The target is a bacterial DUF5615 domain-containing protein.

Target sequence: MRILIDMNLSPRWVEFFQKNDIEAIHWMKVGRPNDADKVIFQFASANDYIVFTNDLDFGAILAATQAKSPSVFQLKSQDLLPDAIGEIVVRCLNQYKNYIEEGSLITFDINKIRVRILPLK

Starting nanobody, numbered sequentially along the chain: QVQLVESGGGLVQPGGSLRLSCVASGFTLSPDNFPSMGWFRQAPGKEREGLSRIIIGVNDVTSYSDSVKGRFTISRDNAKNTVYLQMNSLKPEDTAVYYCARILGGGRRGKEYFYWGQGTQVTVSS

The predicted pose of the binder on its target:
Amino acid sequence: MRILIDMNLSPRWVEFFQKNDIEAIHWMKVGRPNDADKVIFQFASANDYIVFTNDLDFGAILAATQAKSPSVFQLKSQDLLPDAIGEIVVRCLNQYKNYIEEGSLITFDINKIRVRILPLK
Amino acid sequence: QVQLVESGGGLVQPGGSLRLSCVASGFTLSPDNFPSMGWFRQAPGKEREGLSRIIIGVNDVTSYSDSVKGRFTISRDNAKNTVYLQMNSLKPEDTAVYYCARILGGGRRGKEYFYWGQGTQVTVSS
Repeated sequence: MRILIDMNLSPRWVEFFQKNDIEAIHWMKVGRPNDADKVIFQFASANDYIVFTNDLDFGAILAATQAKSPSVFQLKSQDLLPDAIGEIVVRCLNQYKNYIEEGSLITFDINKIRVRILPLK
Repeated sequence: QVQLVESGGGLVQPGGSLRLSCVASGFTLSPDNFPSMGWFRQAPGKEREGLSRIIIGVNDVTSYSDSVKGRFTISRDNAKNTVYLQMNSLKPEDTAVYYCARILGGGRRGKEYFYWGQGTQVTVSS
């Protein structure tokens, strides 16, 4: 399981995931801060990363392209730091591991998890 | 058709250095496509072992196995469509056939696909 952390999320997620035996890299180590979502998407799809983001536009890209990958883990929480939600996020990643490996959009809200199988529709 | 041709192998004494080259054809090592390349080796009677990987982009993302970390360095030259493996502090245990690979994600369940080169022999002997 490899996680690509969007520019909008804290780099502290990298260390948090690594402590939980999950490979992670932040987009700041890969590309440019102002790269379009499509560029991030291409990297993740080509290299089998899960996109970890709070950006709702990735769902629209998945729907428009009818893509089967990458899987997207989408945060809809007010609190976006690992200290606040990290443990619940890791449990969610483990619980839905098979869906993530098959290609899914997971929408994480603190009280509600939605899983949509790719391609969307 | 994707083709990978390794070169630079040979006989070297322990502690020596070699640089392997992998010339790619049928695709480009363009940063715009984030191609993933790797070096692997196979010693007689053993399974093929992954040594290093590079994902080519604006910033290259590299990784190494524990057995070669600190001694081996993966790099690329896009103008020559070539990936390199610089091998320093070579040991007899490094004796193997070395393979370059193009690594493709399967797009589902994290399954990876490999296009392999022909291999180049590296022999480390006193």

All structures and binding effects described here are computed, and only experiments could confirm them.

The first variant, I55L, scores below the starting design. Ile55, in the binder's CDR2, rests against Phe43 and Asn47 on a target helix, whereas the leucine variant cannot be placed reliably. Leucine has the same size but branches farther from the backbone, so shape probably matters here as well as hydrophobicity. The starting design remains the parent, the best design so far and the one on which the next change is made.

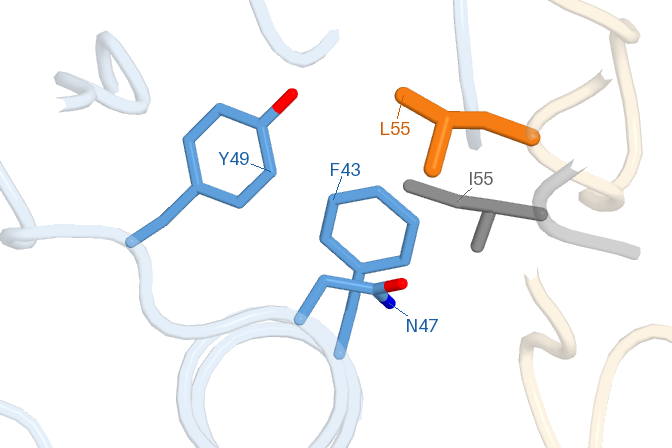
The I55L change beside target Phe43, Asn47 and Tyr49, with the old side chain in gray, the new one in orange and target residues in blue. These views use one predicted model apiece and draw its polar contacts as dashes; the text follows the consensus of the predictions, so the two can differ.

G105V, in CDR3, is predicted to boost binding. Gly105 only grazes target Ala46, while valine lies against Ala46, Asn47 and Asp48, where the helix gives way to a loop. Binder Asn59 also gains a hydrogen bond to the backbone of target Val30. The added side chain appears to cover surface that glycine leaves bare, and this variant becomes the parent.

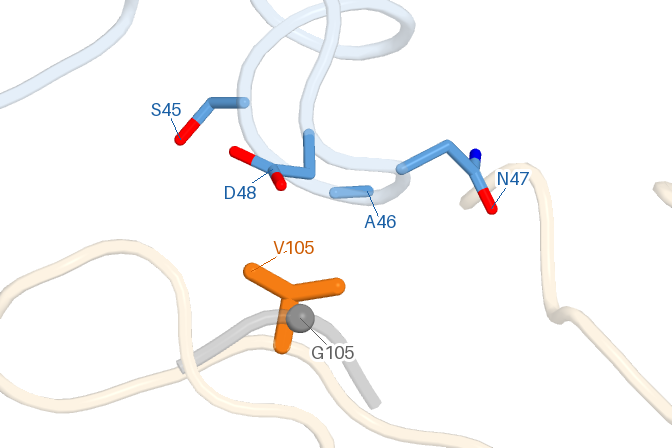
G105V with target Ser45, Ala46, Asn47 and Asp48.

With F34H, in CDR1, computed binding goes down sharply. Phe34 nestles against target Val39, Gln42 and Phe43, and its backbone forms a hydrogen bond with Asn47. The variant has no dependable modelled position. Histidine keeps a ring but is smaller and more polar, which probably suits this largely hydrophobic patch poorly. Phe34 stays.

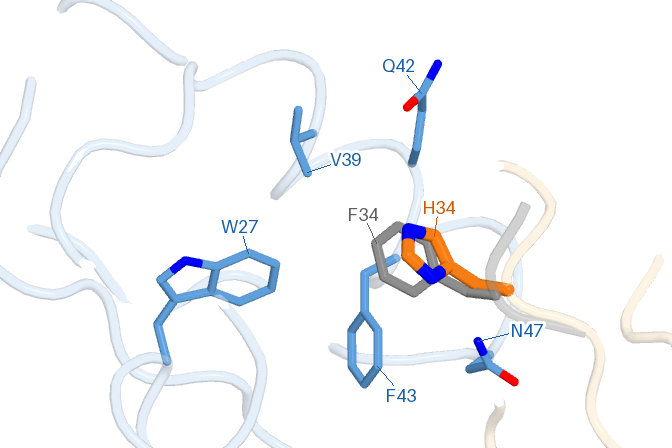
F34H, laid onto the parent's pose, near target Val39, Gln42, Phe43 and Asn47.

G57A+G107L is favored by the calculation. In CDR2, Ala57 brushes target Val30, where glycine had no lasting contact; in CDR3, neither Gly107 nor Leu107 engages the target consistently. Elsewhere, binder Val58 meets target Gly31, binder Asn59 meets target Lys29, and binder Arg109 forms a salt bridge with target Asp48, although Asn59 gives up its recently gained hydrogen bond. Replacing flexible glycines may steady the loops, but the credit cannot be assigned to either change. Both pass into the new parent.

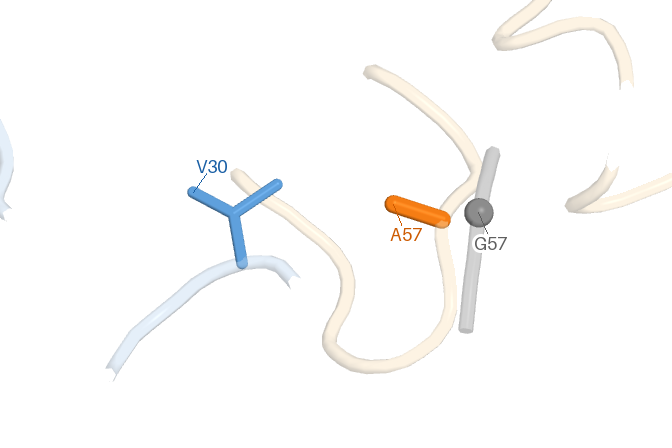
G57A next to target Val30.

F34M is predicted to diminish binding greatly. Methionine is hydrophobic, yet the calculation finds no convincing arrangement to replace that of Phe34 against target Val39, Gln42 and Phe43. Together with the histidine result, this suggests that the patch needs a side chain that is both flat and nonpolar. The parent is kept.

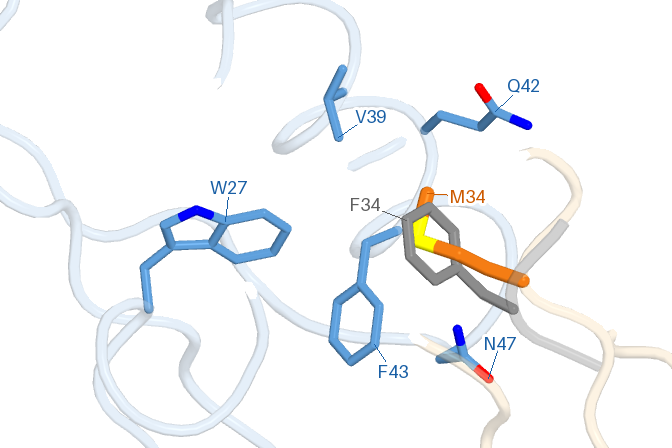
F34M among target Trp27, Val39, Gln42, Phe43 and Asn47.

V58W+V105N scores below the parent. In CDR2, Trp58 keeps valine's contacts with target Gly31 and Arg32 and also reaches Val39. Asn105 stays against target Asn47 and Asp48 and adds hydrogen bonds to the backbone of Ser45 and Ala46, while binder Arg109 gains hydrogen bonds to the backbone of target Asp48 and Glu101. These added contacts do not explain the decline. Stripping water from asparagine or accommodating tryptophan could carry a cost, and neither change is kept.

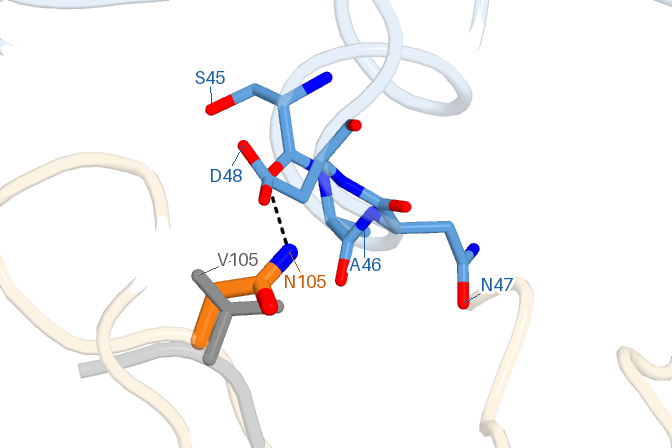
V105N with target Ser45, Ala46, Asn47 and Asp48.

The reversion V105G is strongly disfavored by the calculation. Valine's contacts with target Asn47 and Asp48 vanish, and the binder shifts on the target. Asp48 also loses its salt bridge with binder Arg109 and its hydrogen bond with the backbone of binder Gly110. A side chain at 105 thus seems to brace the neighboring stretch of CDR3, and Val105 is retained.

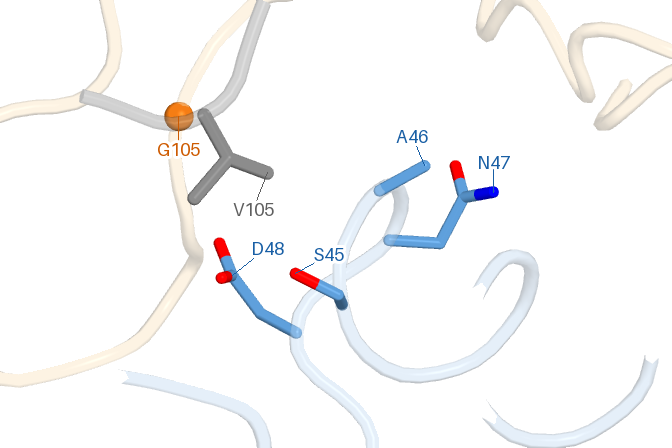
V105G beside the target segment from Ser45 to Asp48.

Computed binding goes down with N59K+V105G. In CDR2, Lys59 preserves asparagine's contacts with target Lys29 and Val30, including the hydrogen bond between the two backbones, and adds one to the backbone of Met28. Gly105 merely skims target Ala46, and binder Arg109 and Gly110 again lose their links to target Asp48. The drop is smaller than with V105G alone, so lysine may compensate in part, but the parent stands.

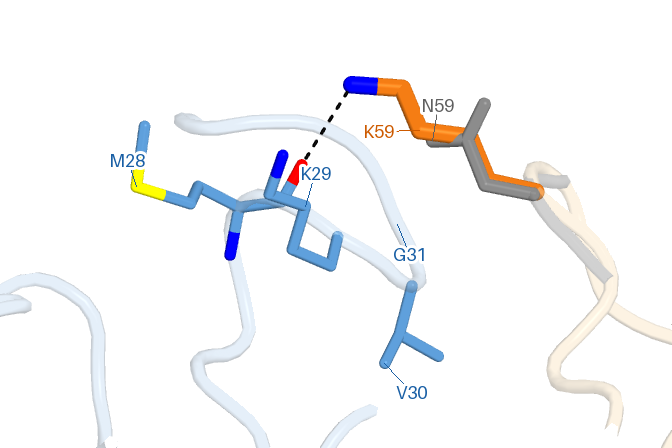
N59K alongside target Met28, Lys29, Val30 and Gly31.

A57W+R109H scores far below the parent. Ala57 lightly touches target Val30, while Arg109 lies against target Asp48 and Glu101, pairing its positive charge with the aspartate. The variant yields no trustworthy bound structure. Tryptophan may be too bulky, or the shorter, mostly neutral histidine may fail to replace the salt bridge; this pair cannot separate the two possibilities. Both changes are dropped.

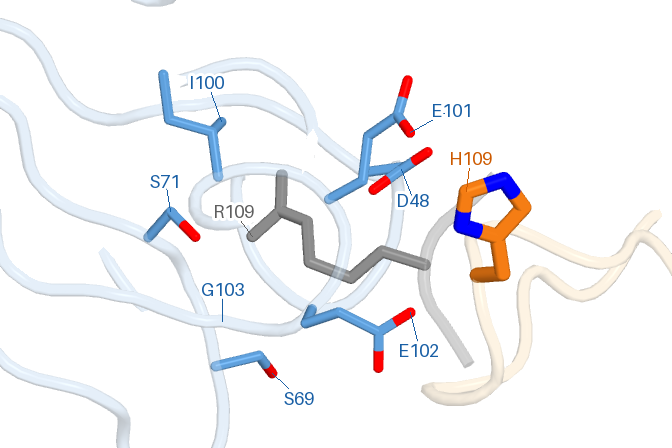
R109H, laid onto the parent's pose, near target Asp48, Ser71, Glu101 and Glu102.

A57M+N59V is predicted to diminish binding severely. In the parent, both positions touch target Val30, and Asn59 also meets Lys29, but the variant's placement is too uncertain to describe new contacts. Like the preceding variant, it enlarges residue 57, which casts suspicion on bulk there, although a branched valine might also disturb the backbone hydrogen bond at 59. The parent is unchanged.

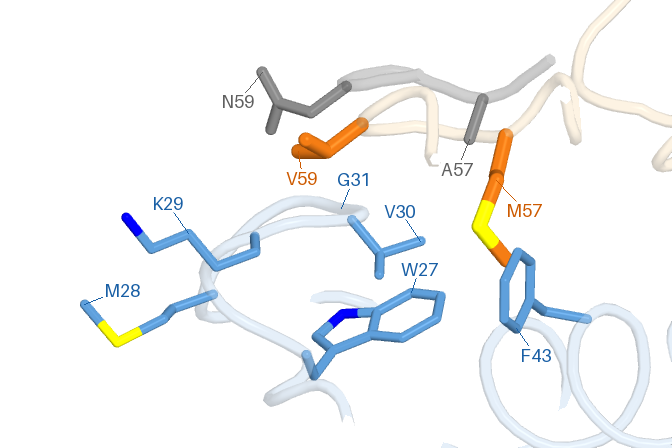
A57M+N59V, laid onto the parent's pose, with target Trp27, Lys29, Val30 and Phe43.

With V105Y, computed binding goes up. Tyrosine maintains the contacts with target Asn47 and Asp48 and reaches Arg2, on a target strand, to form a hydrogen bond. Binder Val58 loses contact with target Gly31. The ring plausibly supplies the packing that valine provided while carrying a hydroxyl out to a polar partner. This variant becomes the parent.

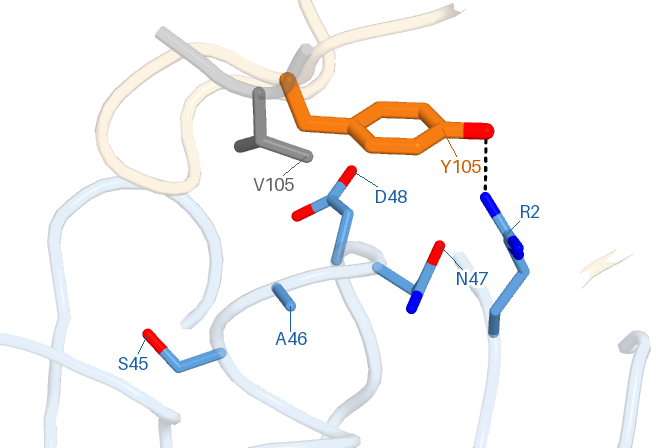
V105Y with target Arg2, Asn47 and Asp48.

D32S+S36A, both in CDR1, scores about level with the parent. The hydrogen bond from the Asp32 backbone to target Gln42 is absent with serine, and residue 36 only brushes target Asn47 in either form. Binder Tyr105 loses its bond to target Arg2, but binder Arg53 gains a salt bridge with target Glu23, and binder Arg109 a backbone hydrogen bond with target Glu101. Gains and losses may cancel, and the changes are not adopted.

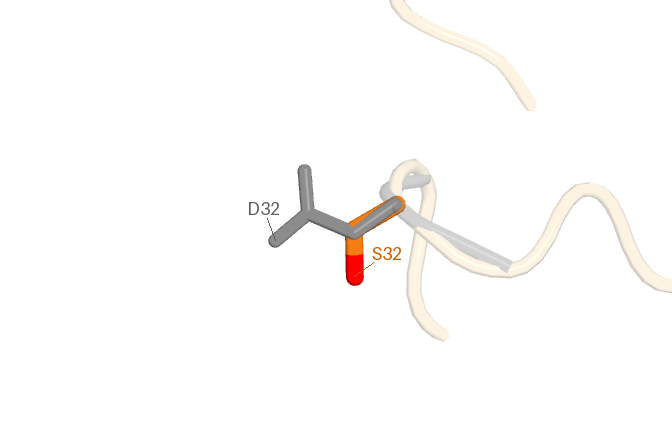
D32S, with no target residue near enough to be drawn.

V58A leaves computed binding essentially unchanged. Valine leans on target Arg32, whereas alanine sits against neighboring Gly31, and the backbones of binder Arg109 and target Glu101 form a hydrogen bond. Valine's extra methyl groups apparently contribute little against this target loop. The parent keeps Val58.

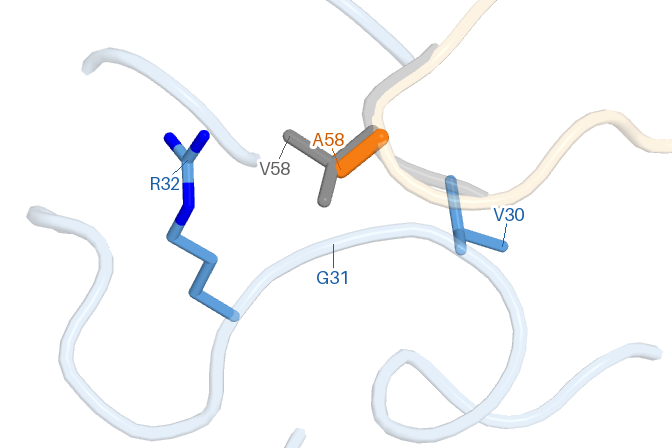
V58A beside target Val30, Gly31 and Arg32.

V58Y is neither favored nor disfavored by the calculation. Tyrosine covers target Gly31 as well as Arg32, and its backbone bonds to that of Val30. Since small and large side chains fare alike, position 58 probably lies at a permissive edge of the interface. The change is not carried forward.

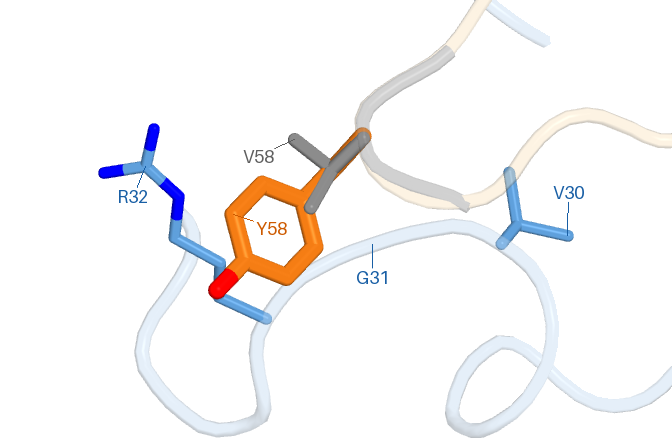
V58Y beside target Val30, Gly31 and Arg32.

N59I is predicted to bind about as well as the parent. Isoleucine keeps the contacts with target Lys29 and Val30 and the backbone hydrogen bond to Val30, which requires no polar side chain. Binder Val58 gains contacts with target Val30 and Gly31, and binder Arg108 a salt bridge with target Glu102, without net benefit. The backbone at 59 seems to matter more than the amide, and Asn59 stays.

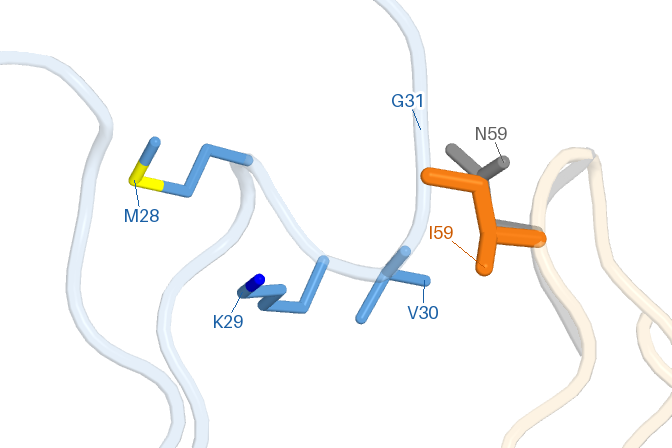
N59I alongside target Met28, Lys29, Val30 and Gly31.

I55S sends computed binding steeply down. In this parent, Ile55 fits against target Phe43, Asn47 and Tyr49; with serine, no reliable binding arrangement emerges. A small polar group is probably a poor partner for those aromatic rings. Since leucine is also disfavored, the site appears to need both isoleucine's nonpolar bulk and its shape. Ile55 is retained.

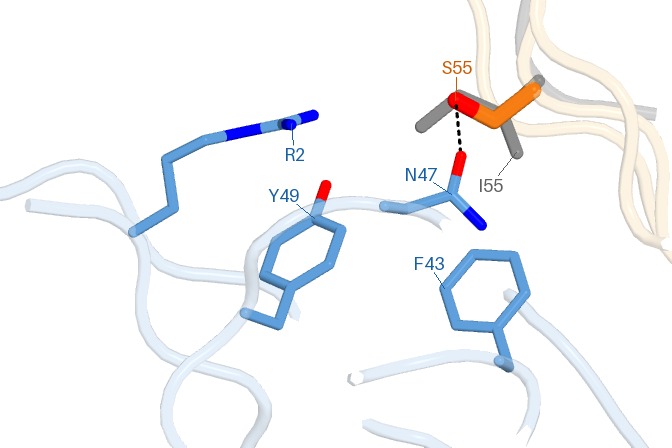
I55S among target Arg2, Phe43, Asn47 and Tyr49.

V61L+R109H scores on a par with the parent. In CDR2, Leu61 keeps target Val30 but exchanges Ile25 for Lys29. Arg109 now only grazes target Glu101 and Glu102, whereas histidine settles against Asp48, Ile50, Pro70 and Glu101, with hydrogen bonds to Asp48 and the backbones of Ser71 and Glu101. Binder Leu107 reaches target Lys68, and binder Arg108 pairs with both glutamates. Meanwhile, binder Ile55 and Asn59 lose target Tyr49 and Lys29, respectively, so gains in CDR3 may be offset in CDR2. Neither change is kept, but tolerance of histidine here points toward tryptophan as the problem in A57W+R109H.

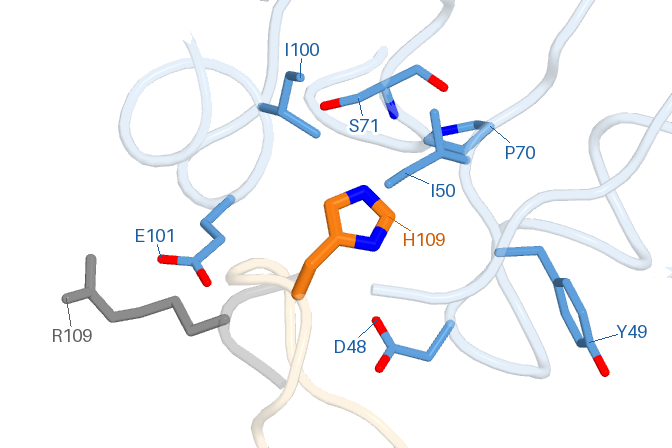
R109H with target Asp48, Ile50, Pro70, Ser71 and Glu101.

A57M alone is strongly disfavored by the calculation. Alanine just touches target Val30 and Phe43, while methionine presses against both and against Trp27. At the same time, binder Ile55 loses target Tyr49 and binder Asn59 loses target Lys29. The longer side chain may wedge CDR2 out of its preferred position, an inference consistent with both double variants that enlarge Ala57. Alanine stays.

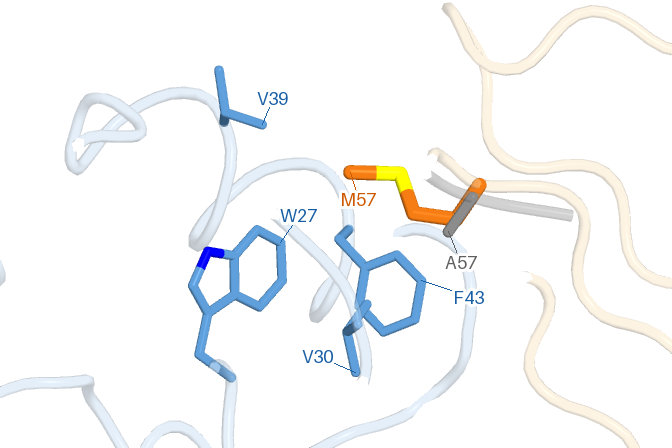
A57M among target Trp27, Val30, Val39 and Phe43.

The best design overall is G57A+G105Y+G107L. It scores far above the starting nanobody, and its interface is predicted with moderate confidence.

Final sequence: QVQLVESGGGLVQPGGSLRLSCVASGFTLSPDNFPSMGWFRQAPGKEREGLSRIIIAVNDVTSYSDSVKGRFTISRDNAKNTVYLQMNSLKPEDTAVYYCARILYGLRRGKEYFYWGQGTQVTVSS

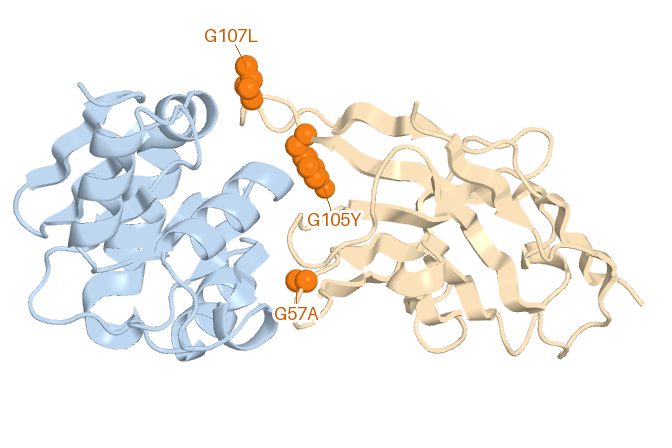
The final complex, with the target in pale blue, the binder in pale orange and the side chains that differ from the start as orange spheres.

The predictions favor a binder that fits closely around the target helix bearing Val39, Phe43 and Asn47. Binder Phe34 and Ile55 carry this part of the interface, the first with a flat nonpolar ring and the second with a hydrophobic side chain branched near the backbone. Binder position 105 needs a side chain that covers target Asn47 and Asp48, and tyrosine, which also reaches target Arg2, does best among those tried. Position 57 should stay small, with alanine favored in combination with Leu107.

Along target residues Lys29 to Arg32, the calculations are more tolerant: binder position 58 accepts alanine, valine or tyrosine, and 59 accepts asparagine or isoleucine with its backbone hydrogen bond intact. They argue against histidine or methionine at 34, leucine or serine at 55, bulk at 57 and glycine at 105. Extra contacts alone do not ensure better predicted binding, particularly when they come at the expense of the fit around Ile55.